# Designing a minibinder against an LpdD-like protein

The target was a bacterial LpdD-like chaperone-like domain-containing protein.

Target sequence: MSPGGGKTMTKTFSIKKVGYELSLKAEWIGNDLLLCLYGGDTPHIGTVTTFSAGDLQVQRFPSHDGRFHKDDVLADILIKKIQAKLLGNCVITAGVHVDHISKEQIDASFSMTEELAAELLLWLEEHPLAKAPLYE

Starting binder: MSKKAARKERNRTKALRLYLYLYYYFEQHGYEGGSPLSKEAAKAVDNMTLSDIDDMVEAADDDDLDITDEELENLTIEEMMKLFMRLVRKARQ

A model of the two together, with the target as the first chain:
């Protein structure tokens, strides 16, 4: 028997501009946060960003052309927006691919990610452990 | 946020836009042909980290990124490569 209502540990935010969609899935794992940013014509996992105690690390996976994915540019927007609200480790996957992406669509990815980050921030503030008192 | 920190953040965003414009240009059109400048820019873009972008913004003169968002968007690819490589070289000094 499941208890009724209450706060969710998982939420997905989405935004569509300039002919493509970005989605941000967020999941609390205790005090740790897992984020998946994906979208466009071919969503994927191109990069992994980790943030722990102020230490930022990035893994870029190779693309099929032998170059590396640069989706960590967008993950960086998320981290900078939310880092003050983190209680534990954060992992962000990012993978956005728009066929023949235009400059307008590249520019939109920044504002779209900023808007998703703002929605995420509001959701993080609903989590009770994010406001836990300090004991001294 | 201080005015200096806000300007630095705007310049960082412009550097990232320039970086991604070039990255996607080379993805769409190839990166082994063309001029020596084109080959140099493609290699630099492929190897660049976000820490390198931060270094570029820190090393840039006030005038280097004193351009509107519209002006940046309307640069030719050759102008983008020249600006990008100027920023890279200054960061390496």
């Amino acid at each position: 028997m499941s208890p009724g209502g209450g706060k969710t540990m998982t939420k997905t935010f989405s935004i569509k501009k300039v002919g493509y969609e970005l989605s941000l899935k967020a999941e609390w794992i205790g005090n740790d946060l897992l984020l998946c940013l994906y979208g466009g014509d071919t969503p994927h996992i191109g990069t992994v960003t980790t943030f722990s105690a102020g230490d930022l690390q990035v893994q870029r996976f190779p693309s099929h052309d032998g170059r590396f994915h640069k989706d960590d540019v967008l993950a960086d927007i998320l981290i900078k927006k939310i880092q003050a609200k983190l209680l534990g480790n954060c992992v962000i996957t990012a993978g956005v691919h728009v066929d023949h992406i235009s400059k307008e669509q590249i520019d939109a990815s920044f504002s779209m990610t900023e808007e998703l980050a703002a929605e995420l921030l509001l959701w993080l503030e609903e989590h009770p452990l994010a406001k836990a008192p300090l004991y001294e | 946020m201080s005015k200096k920190a806000a300007r630095k953040e705007r310049n960082r965003t412009k550097a990232l836009r320039l970086y991604l414009y070039l990255y996607y240009y080379f993805e769409q059109h190839g990166y082994e042909g063309g001029s020596p400048l084109s080959k140099e820019a493609a290699k630099a873009v492929d190897n660049m980290t976000l820490s390198d972008i931060d270094d570029m913004v820190e090393a840039a003169d006030d005038d280097d990124l004193d351009i509107t968002d519209e002006e940046l968007e309307n640069l030719t690819i050759e102008e983008m490569m020249k600006l990008f490589m100027r920023l890279v070289r200054k960061a390496r000094q």

All structures and outcomes here were computed, and none was tested experimentally.

## Helix 1 and the target's Arg67 loop

Round 1 changed the binder's tyrosine 23 to aspartate and tyrosine 31 to leucine. Both tyrosines had rested on the target's Arg67, with Tyr23 also reaching Phe68 and Lys70. The predicted grip tightened, and this design became the parent. Asp23 formed salt bridges with the target's Arg67 and Lys70, while Leu31 made no lasting contact. An acid plausibly suited this basic loop, though neither mutation was tested alone.

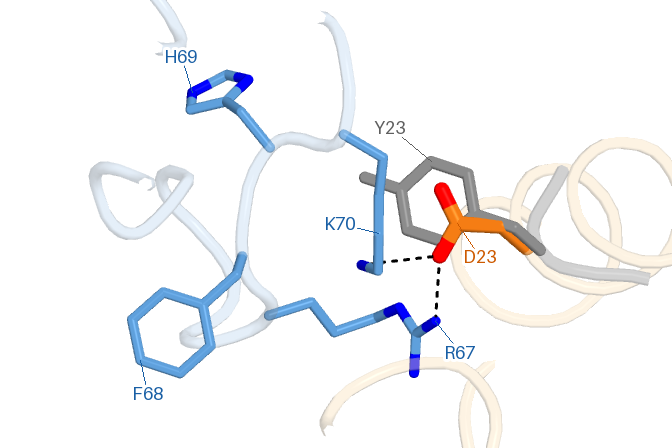
Tyrosine 23 to aspartate beside the target's Arg67 and Lys70, with the old side chain gray, the new one orange and target residues blue. Only one of the repeated predictions is pictured each time, with dashes for its possible hydrogen bonds; the text goes by what most predictions agree on, which may be fewer bonds.

Round 2 changed leucine 16 to tyrosine and leucine 50 to glutamine. Leu16 had packed against the target's Val73 and Phe110, and Leu50 against Asp72, Val73 and Asp76. Predicted binding fell sharply. Tyr16 and Gln50 hydrogen-bonded to the target's Asp76 and Asp72 respectively, but position 50 lost Val73. Polar contacts may have been poor substitutes for snug hydrophobic packing.

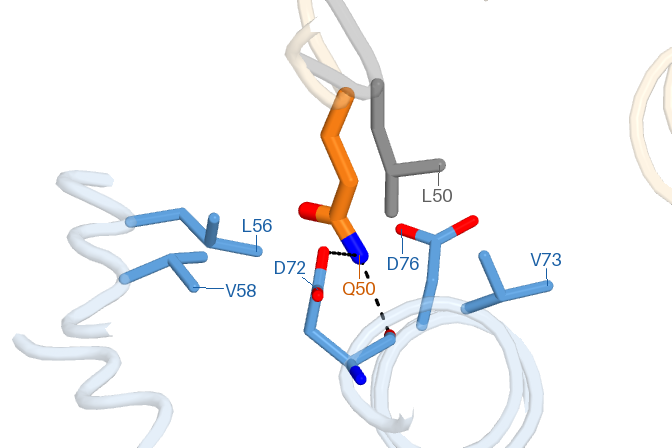
Leucine 50 to glutamine near the target's Asp72, Val73 and Asp76.

Round 3 assessed leucine 16 to threonine, again over the target's Val73 and Phe110, and glutamate 27 to arginine, where the acid had grazed Asp65 and Arg67. The binder was predicted to underperform the parent. Thr16 kept its partners, though with less hydrophobic surface. Arg27 bridged to the target's Asp65 but brought positive charge near Lys70, a possible cost.

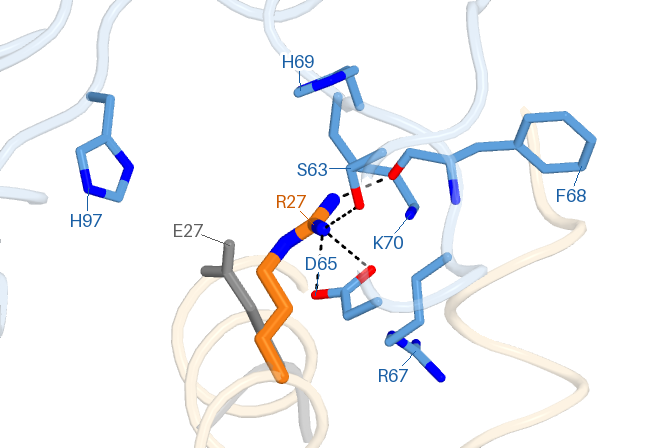
Glutamate 27 to arginine among the target's Asp65, Arg67 and Lys70.

The round 4 variant carried tyrosine 19 to histidine, leucine 50 to phenylalanine and glutamate 73 to lysine. On the target, Tyr19 had touched Arg60, Lys70 and Val73, Leu50 had covered Asp72, Val73 and Asp76, and Glu73 had held Lys103 through a backbone hydrogen bond. It was a much weaker binder in the model. Phe50 spread onto the target's Leu56 and Val58, and Lys73 paired with Glu104, but His19 hardly reached its partners. Lost packing or excess bulk could have been responsible.

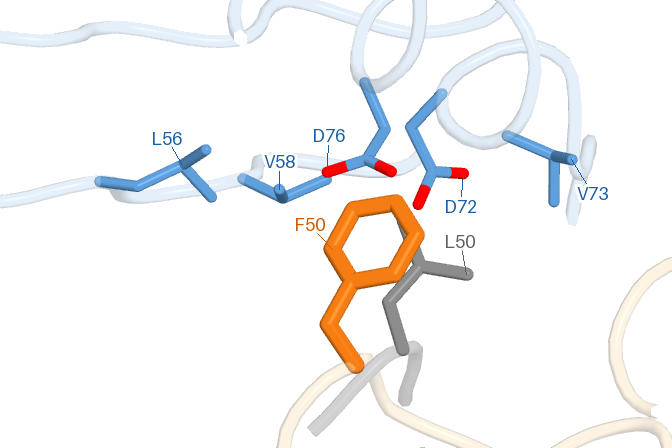
Leucine 50 to phenylalanine with the target's Leu56, Val58 and Val73.

## Around the target's Lys103 and Asp107

Round 5 changed tyrosine 19 to phenylalanine, methionine 48 to serine and glutamate 73 to arginine. Tyr19 and the Met48 backbone had hydrogen-bonded to the target's Arg60, and Glu73 had sat near the like-charged Asp107. The modelled grip strengthened, making this the new parent. Phe19 kept its packing without the hydrogen bond, Ser48 kept the backbone bond, and Arg73 bridged to the target's Asp107. Turning repulsion into attraction was a plausible but unisolated cause.

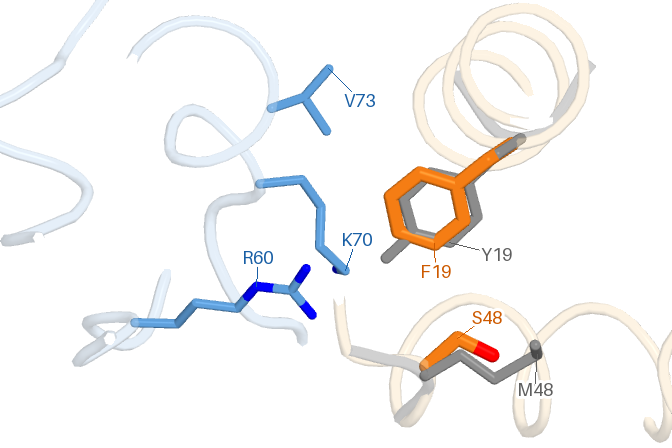
Tyrosine 19 to phenylalanine and methionine 48 to serine, with the target's Arg60, Lys70 and Val73.

Round 6 applied arginine 17 to lysine and methionine 80 to asparagine. Arg17 had bridged to the target's Asp107 and leaned on Phe110, while Met80 had lain against Lys103. Predicted binding stayed flat, so the parent stood. Lys17 packed against both partners without the salt bridge, and Asn80 hydrogen-bonded to the target's Lys103. Arg17's bridge appeared dispensable.

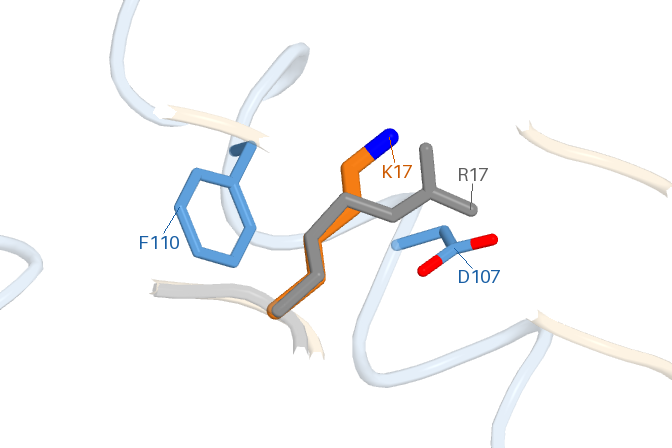
Arginine 17 to lysine beside the target's Asp107 and Phe110.

Round 7 tested tyrosine 24 to phenylalanine, phenylalanine 26 to leucine and aspartate 46 to isoleucine. Tyr24 had contacted the target's Ile101 and Ile106, Phe26 had brushed Arg67, and Asp46 had bridged to Arg67 and Lys70 and bonded to the Phe68 backbone. The binder was computed to trail the parent. Positions 24 and 26 kept their contacts, but Ile46 scarcely met the loop, pointing to the missing acid.

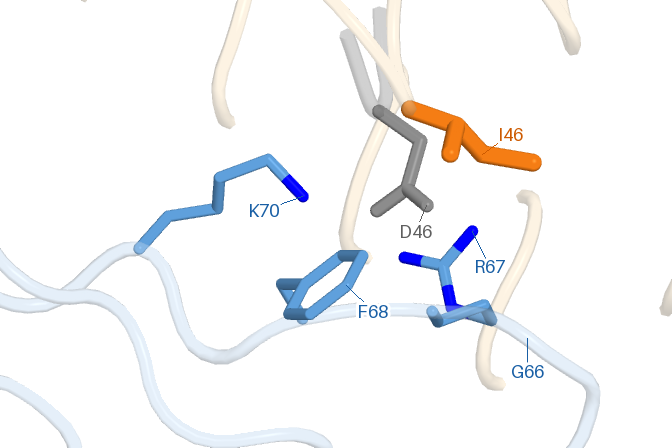
Aspartate 46 to isoleucine near the target's Arg67, Phe68 and Lys70.

The round 8 variant combined arginine 17 to lysine, facing the target's Asp107 and Phe110, with asparagine 47 to glutamine, which replaced a residue lacking steady contacts. It was predicted to be neither stronger nor weaker. Lys17 again packed without bridging, and Gln47 stayed uninvolved.

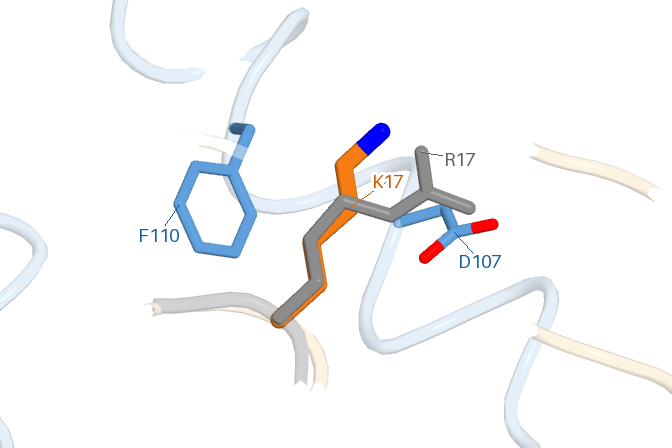
Arginine 17 to lysine with the target's Asp107 and Phe110.

## The target's Val73 and its charged neighbors

Round 9 changed leucine 16 to glutamate, valine 45 to proline and aspartate 46 to alanine. Leu16 had covered the target's Val73 and Phe110, Val45 had skimmed Arg67 and Lys70, and Asp46 had bridged to both. The predicted grip loosened greatly. Glu16 lost the target's Phe110 and sat near the like-charged Asp76, while Ala46 gave up the salt bridges. Proline may also have strained helix 2.

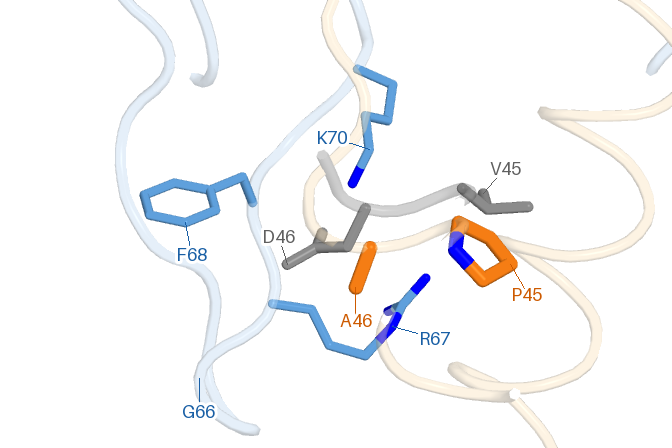
Aspartate 46 to alanine and valine 45 to proline beside the target's Arg67 and Lys70.

Round 10 applied arginine 12 to glutamine, leucine 16 to isoleucine and serine 48 to glutamine. On the target, Arg12 had bridged to Asp76, Leu16 had spanned Val73 and Phe110, and Ser48 had bonded to Arg60. Expected binding went down. Gln48 preserved that backbone bond, but Gln12 lost its hold and Ile16 missed the target's Val73. Either loss could have mattered.

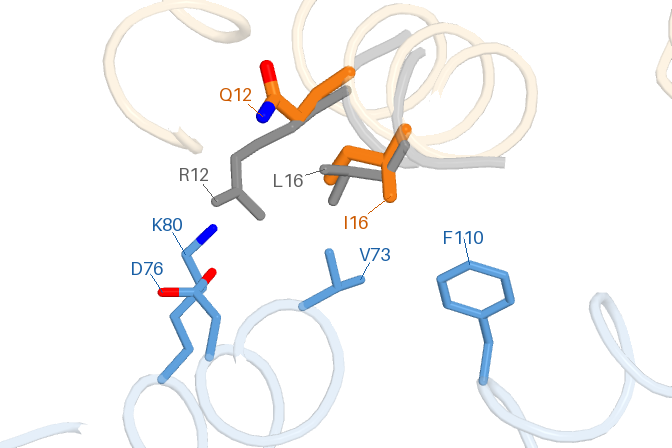
Leucine 16 to isoleucine and arginine 12 to glutamine, with the target's Val73, Asp76 and Phe110.

Round 11 assessed alanine 15 to leucine, arginine 17 to lysine and phenylalanine 19 to tyrosine. Ala15 had no regular partner, Arg17 had met the target's Asp107 and Phe110, and Phe19 had met Lys70 and Val73. Predicted performance matched the parent's. Leu15 stayed clear and Lys17 behaved as before. Tyr19 recovered its hydrogen bond to the target's Arg60, which apparently counted for little.

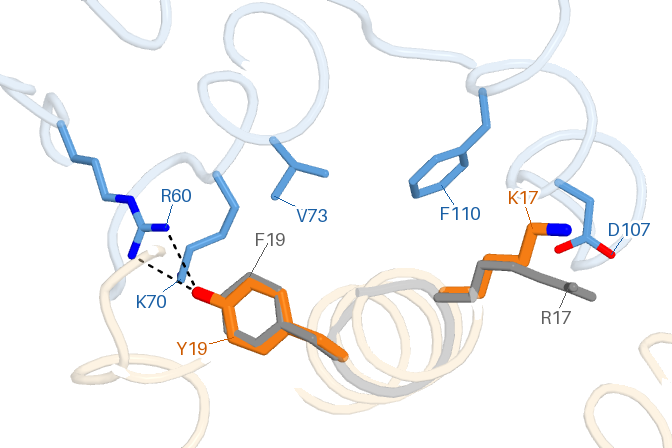
Phenylalanine 19 to tyrosine and arginine 17 to lysine, with the target's Arg60, Val73 and Asp107.

The round 12 variant carried arginine 12 to glutamine, threonine 13 to phenylalanine and arginine 17 to tyrosine. The arginines had bridged to the target's Asp76 and Asp107, and Thr13 had grazed Phe110. It was predicted to bind far more weakly. Both new rings packed against the target's Phe110, but the bridges vanished and Leu20 left Ile106. Lost positive charge or crowding may explain the drop.

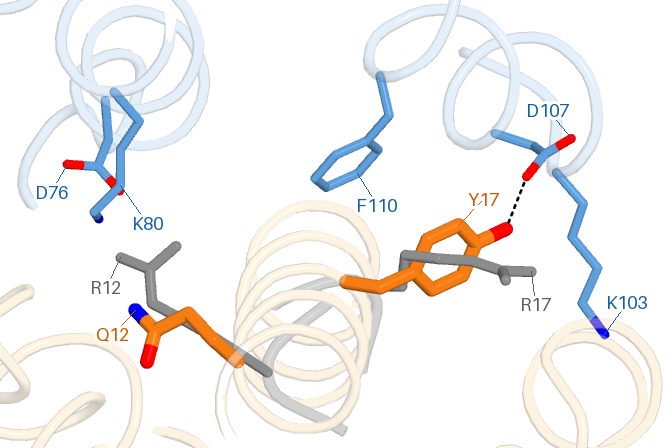
Arginine 17 to tyrosine and arginine 12 to glutamine, with the target's Asp76, Asp107 and Phe110.

## The rim and core of the interface

Round 13 changed glutamine 28 to methionine and serine 48 to aspartate. Gln28 had lightly touched the target's His100 and Ile101, and the Ser48 backbone had bonded to Arg60. The computed grip slackened. Met28 made no steady contact, Asp48 kept the bond, and Tyr24 shifted from the target's Ile106 to His100. These small changes offered no clear explanation.

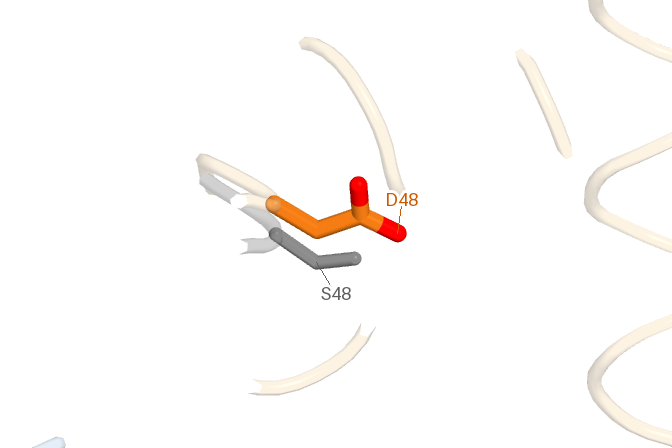
Serine 48 to aspartate, with no target residue near enough to draw.

Round 14 applied arginine 17 to lysine, opposite the target's Asp107 and Phe110, and aspartate 69 to serine, at a site without stable contacts. Predicted binding held level. Lys17 retained its packing, and Ser69 found no partner either.

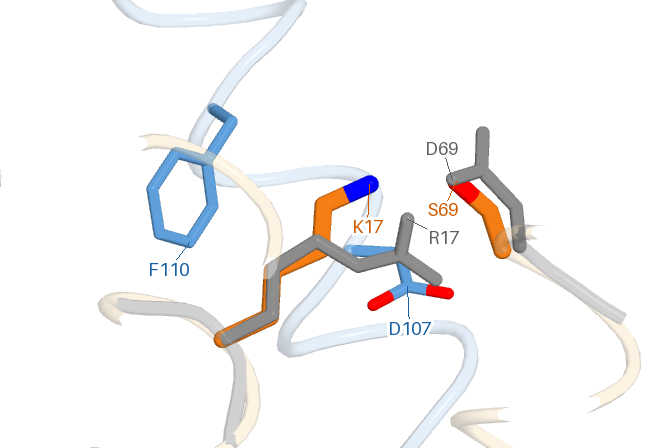
Arginine 17 to lysine and aspartate 69 to serine, with the target's Asp107 and Phe110.

Round 15 tested phenylalanine 19 to leucine and aspartate 46 to glutamate. Phe19 had rested on the target's Lys70 and Val73, and Asp46 had engaged Arg67, Phe68 and Lys70. The modelled binder performed like the parent. Glu46 reproduced the aspartate's contacts, suggesting that charge mattered more than length. Leu19 only brushed the target's Val73, so lost packing here seemed insufficient to explain round 4.

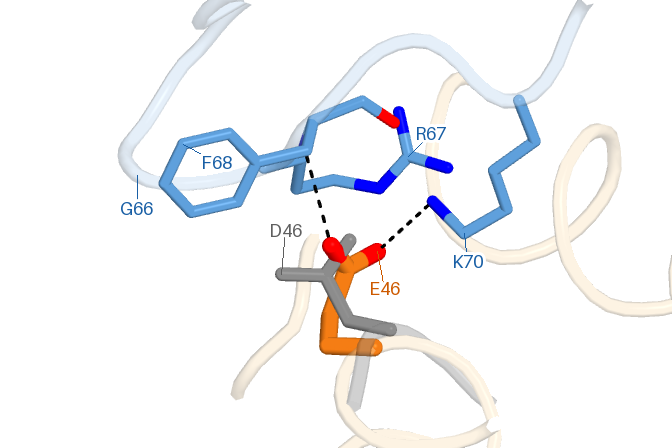
Aspartate 46 to glutamate beside the target's Arg67, Phe68 and Lys70.

The round 16 variant combined arginine 17 to lysine, aspartate 23 to tyrosine and leucine 31 to threonine. Arg17 had bridged to the target's Asp107, Asp23 had bridged to Arg67 and Lys70, and Leu31 had no steady partner. Its predicted affinity was about the same. Those bridges disappeared, Tyr23 bonded to the target's Phe68 backbone, and Thr31 grazed Arg67. This cast doubt on Asp23 as the sole source of round 1's gain.

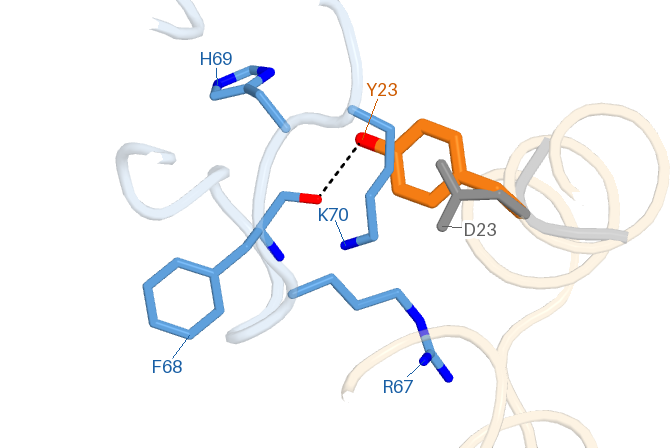
Aspartate 23 to tyrosine near the target's Arg67, Phe68 and Lys70.

Round 17 changed alanine 15 to leucine, at a site free of steady contacts, and methionine 80 to asparagine, where the methionine had leaned on the target's Lys103. The predicted grip was essentially unchanged. Leu15 stayed clear and Asn80 hardly reached the target, so the methionine's packing looked optional.

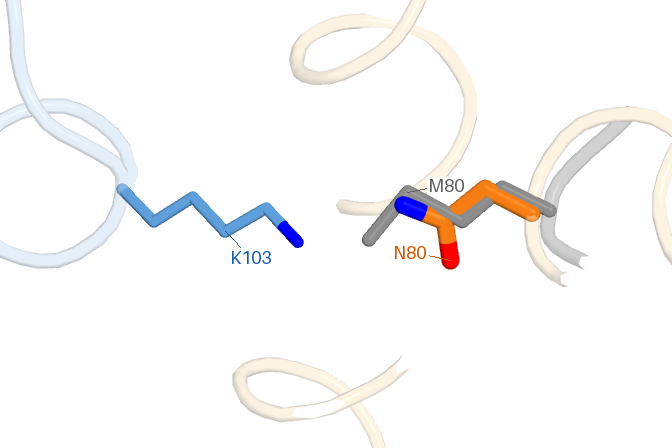
Methionine 80 to asparagine beside the target's Lys103.

Round 18 applied arginine 12 to tyrosine, arginine 17 to leucine and leucine 20 to isoleucine. The arginines had paired with the target's Asp76 and Asp107, and Leu20 had nestled among Val73, Ile106 and Phe110. Predicted binding declined. Tyr12 hydrogen-bonded to the target's Asp76, Leu17 kept only Phe110, and Ile20 lost Ile106. Both charge and shape may have contributed.

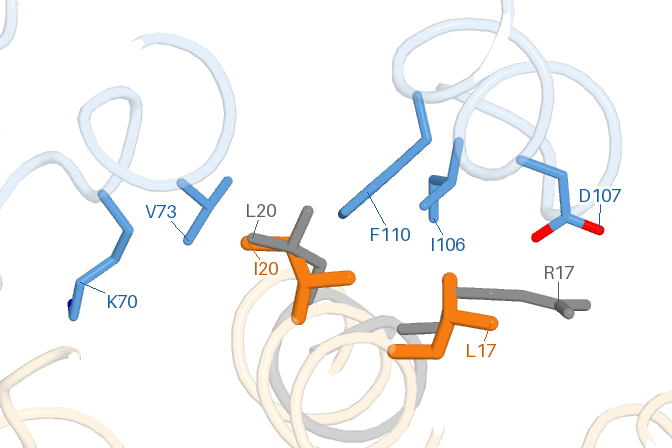
Leucine 20 to isoleucine and arginine 17 to leucine, with the target's Ile106, Asp107 and Phe110.

Round 19 assessed phenylalanine 19 to tyrosine, tyrosine 21 to tryptophan and aspartate 46 to leucine. On the target, Phe19 had touched Lys70 and Val73, Tyr21 had met Lys103, Ile106 and Asp107, and Asp46 had held the Arg67 loop. The binder was predicted to fall short of the parent. Tyr19 regained the target's Arg60 and Trp21 kept the tyrosine's contacts, but Leu46 lost the salt bridges, the likeliest cause.

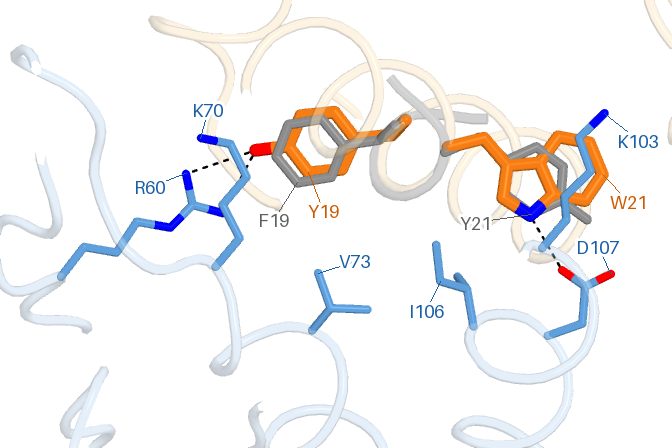
Tyrosine 21 to tryptophan and phenylalanine 19 to tyrosine, with the target's Arg60, Lys103 and Asp107.

## What the target wants

The best design came from round 5 and carried the mutations of rounds 1 and 5. It had a confidently modelled interface and was predicted to bind better than the start.

Final binder: MSKKAARKERNRTKALRLFLYLDYYFEQHGLEGGSPLSKEAAKAVDNSTLSDIDDMVEAADDDDLDITDEELRNLTIEEMMKLFMRLVRKARQ

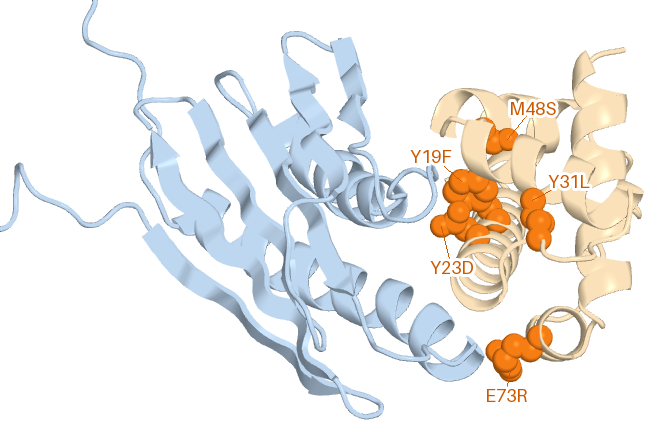
The final complex, with the target pale blue, the binder pale orange and side chains that differ from the start as orange spheres.

The predictions favored a hydrophobic core of binder leucines 16, 20 and 50 over the target's Val73, Ile106 and Phe110, with tyrosines 21 and 24 alongside. Around it, they favored complementary charge: aspartate or glutamate at binder position 46 for the target's Arg67 and Lys70, Arg12 for Asp76, and Arg73 plus arginine or lysine at 17 near Asp107. Binder positions 15, 19, 23, 47, 69 and 80 tolerated some substitution.

The changes to avoid were polar, bulkier or beta-branched replacements for the core leucines, a nonpolar residue at 46, and loss of positive charge at 12 or 17. Each appeared only in designs predicted to bind more weakly, though always alongside other mutations.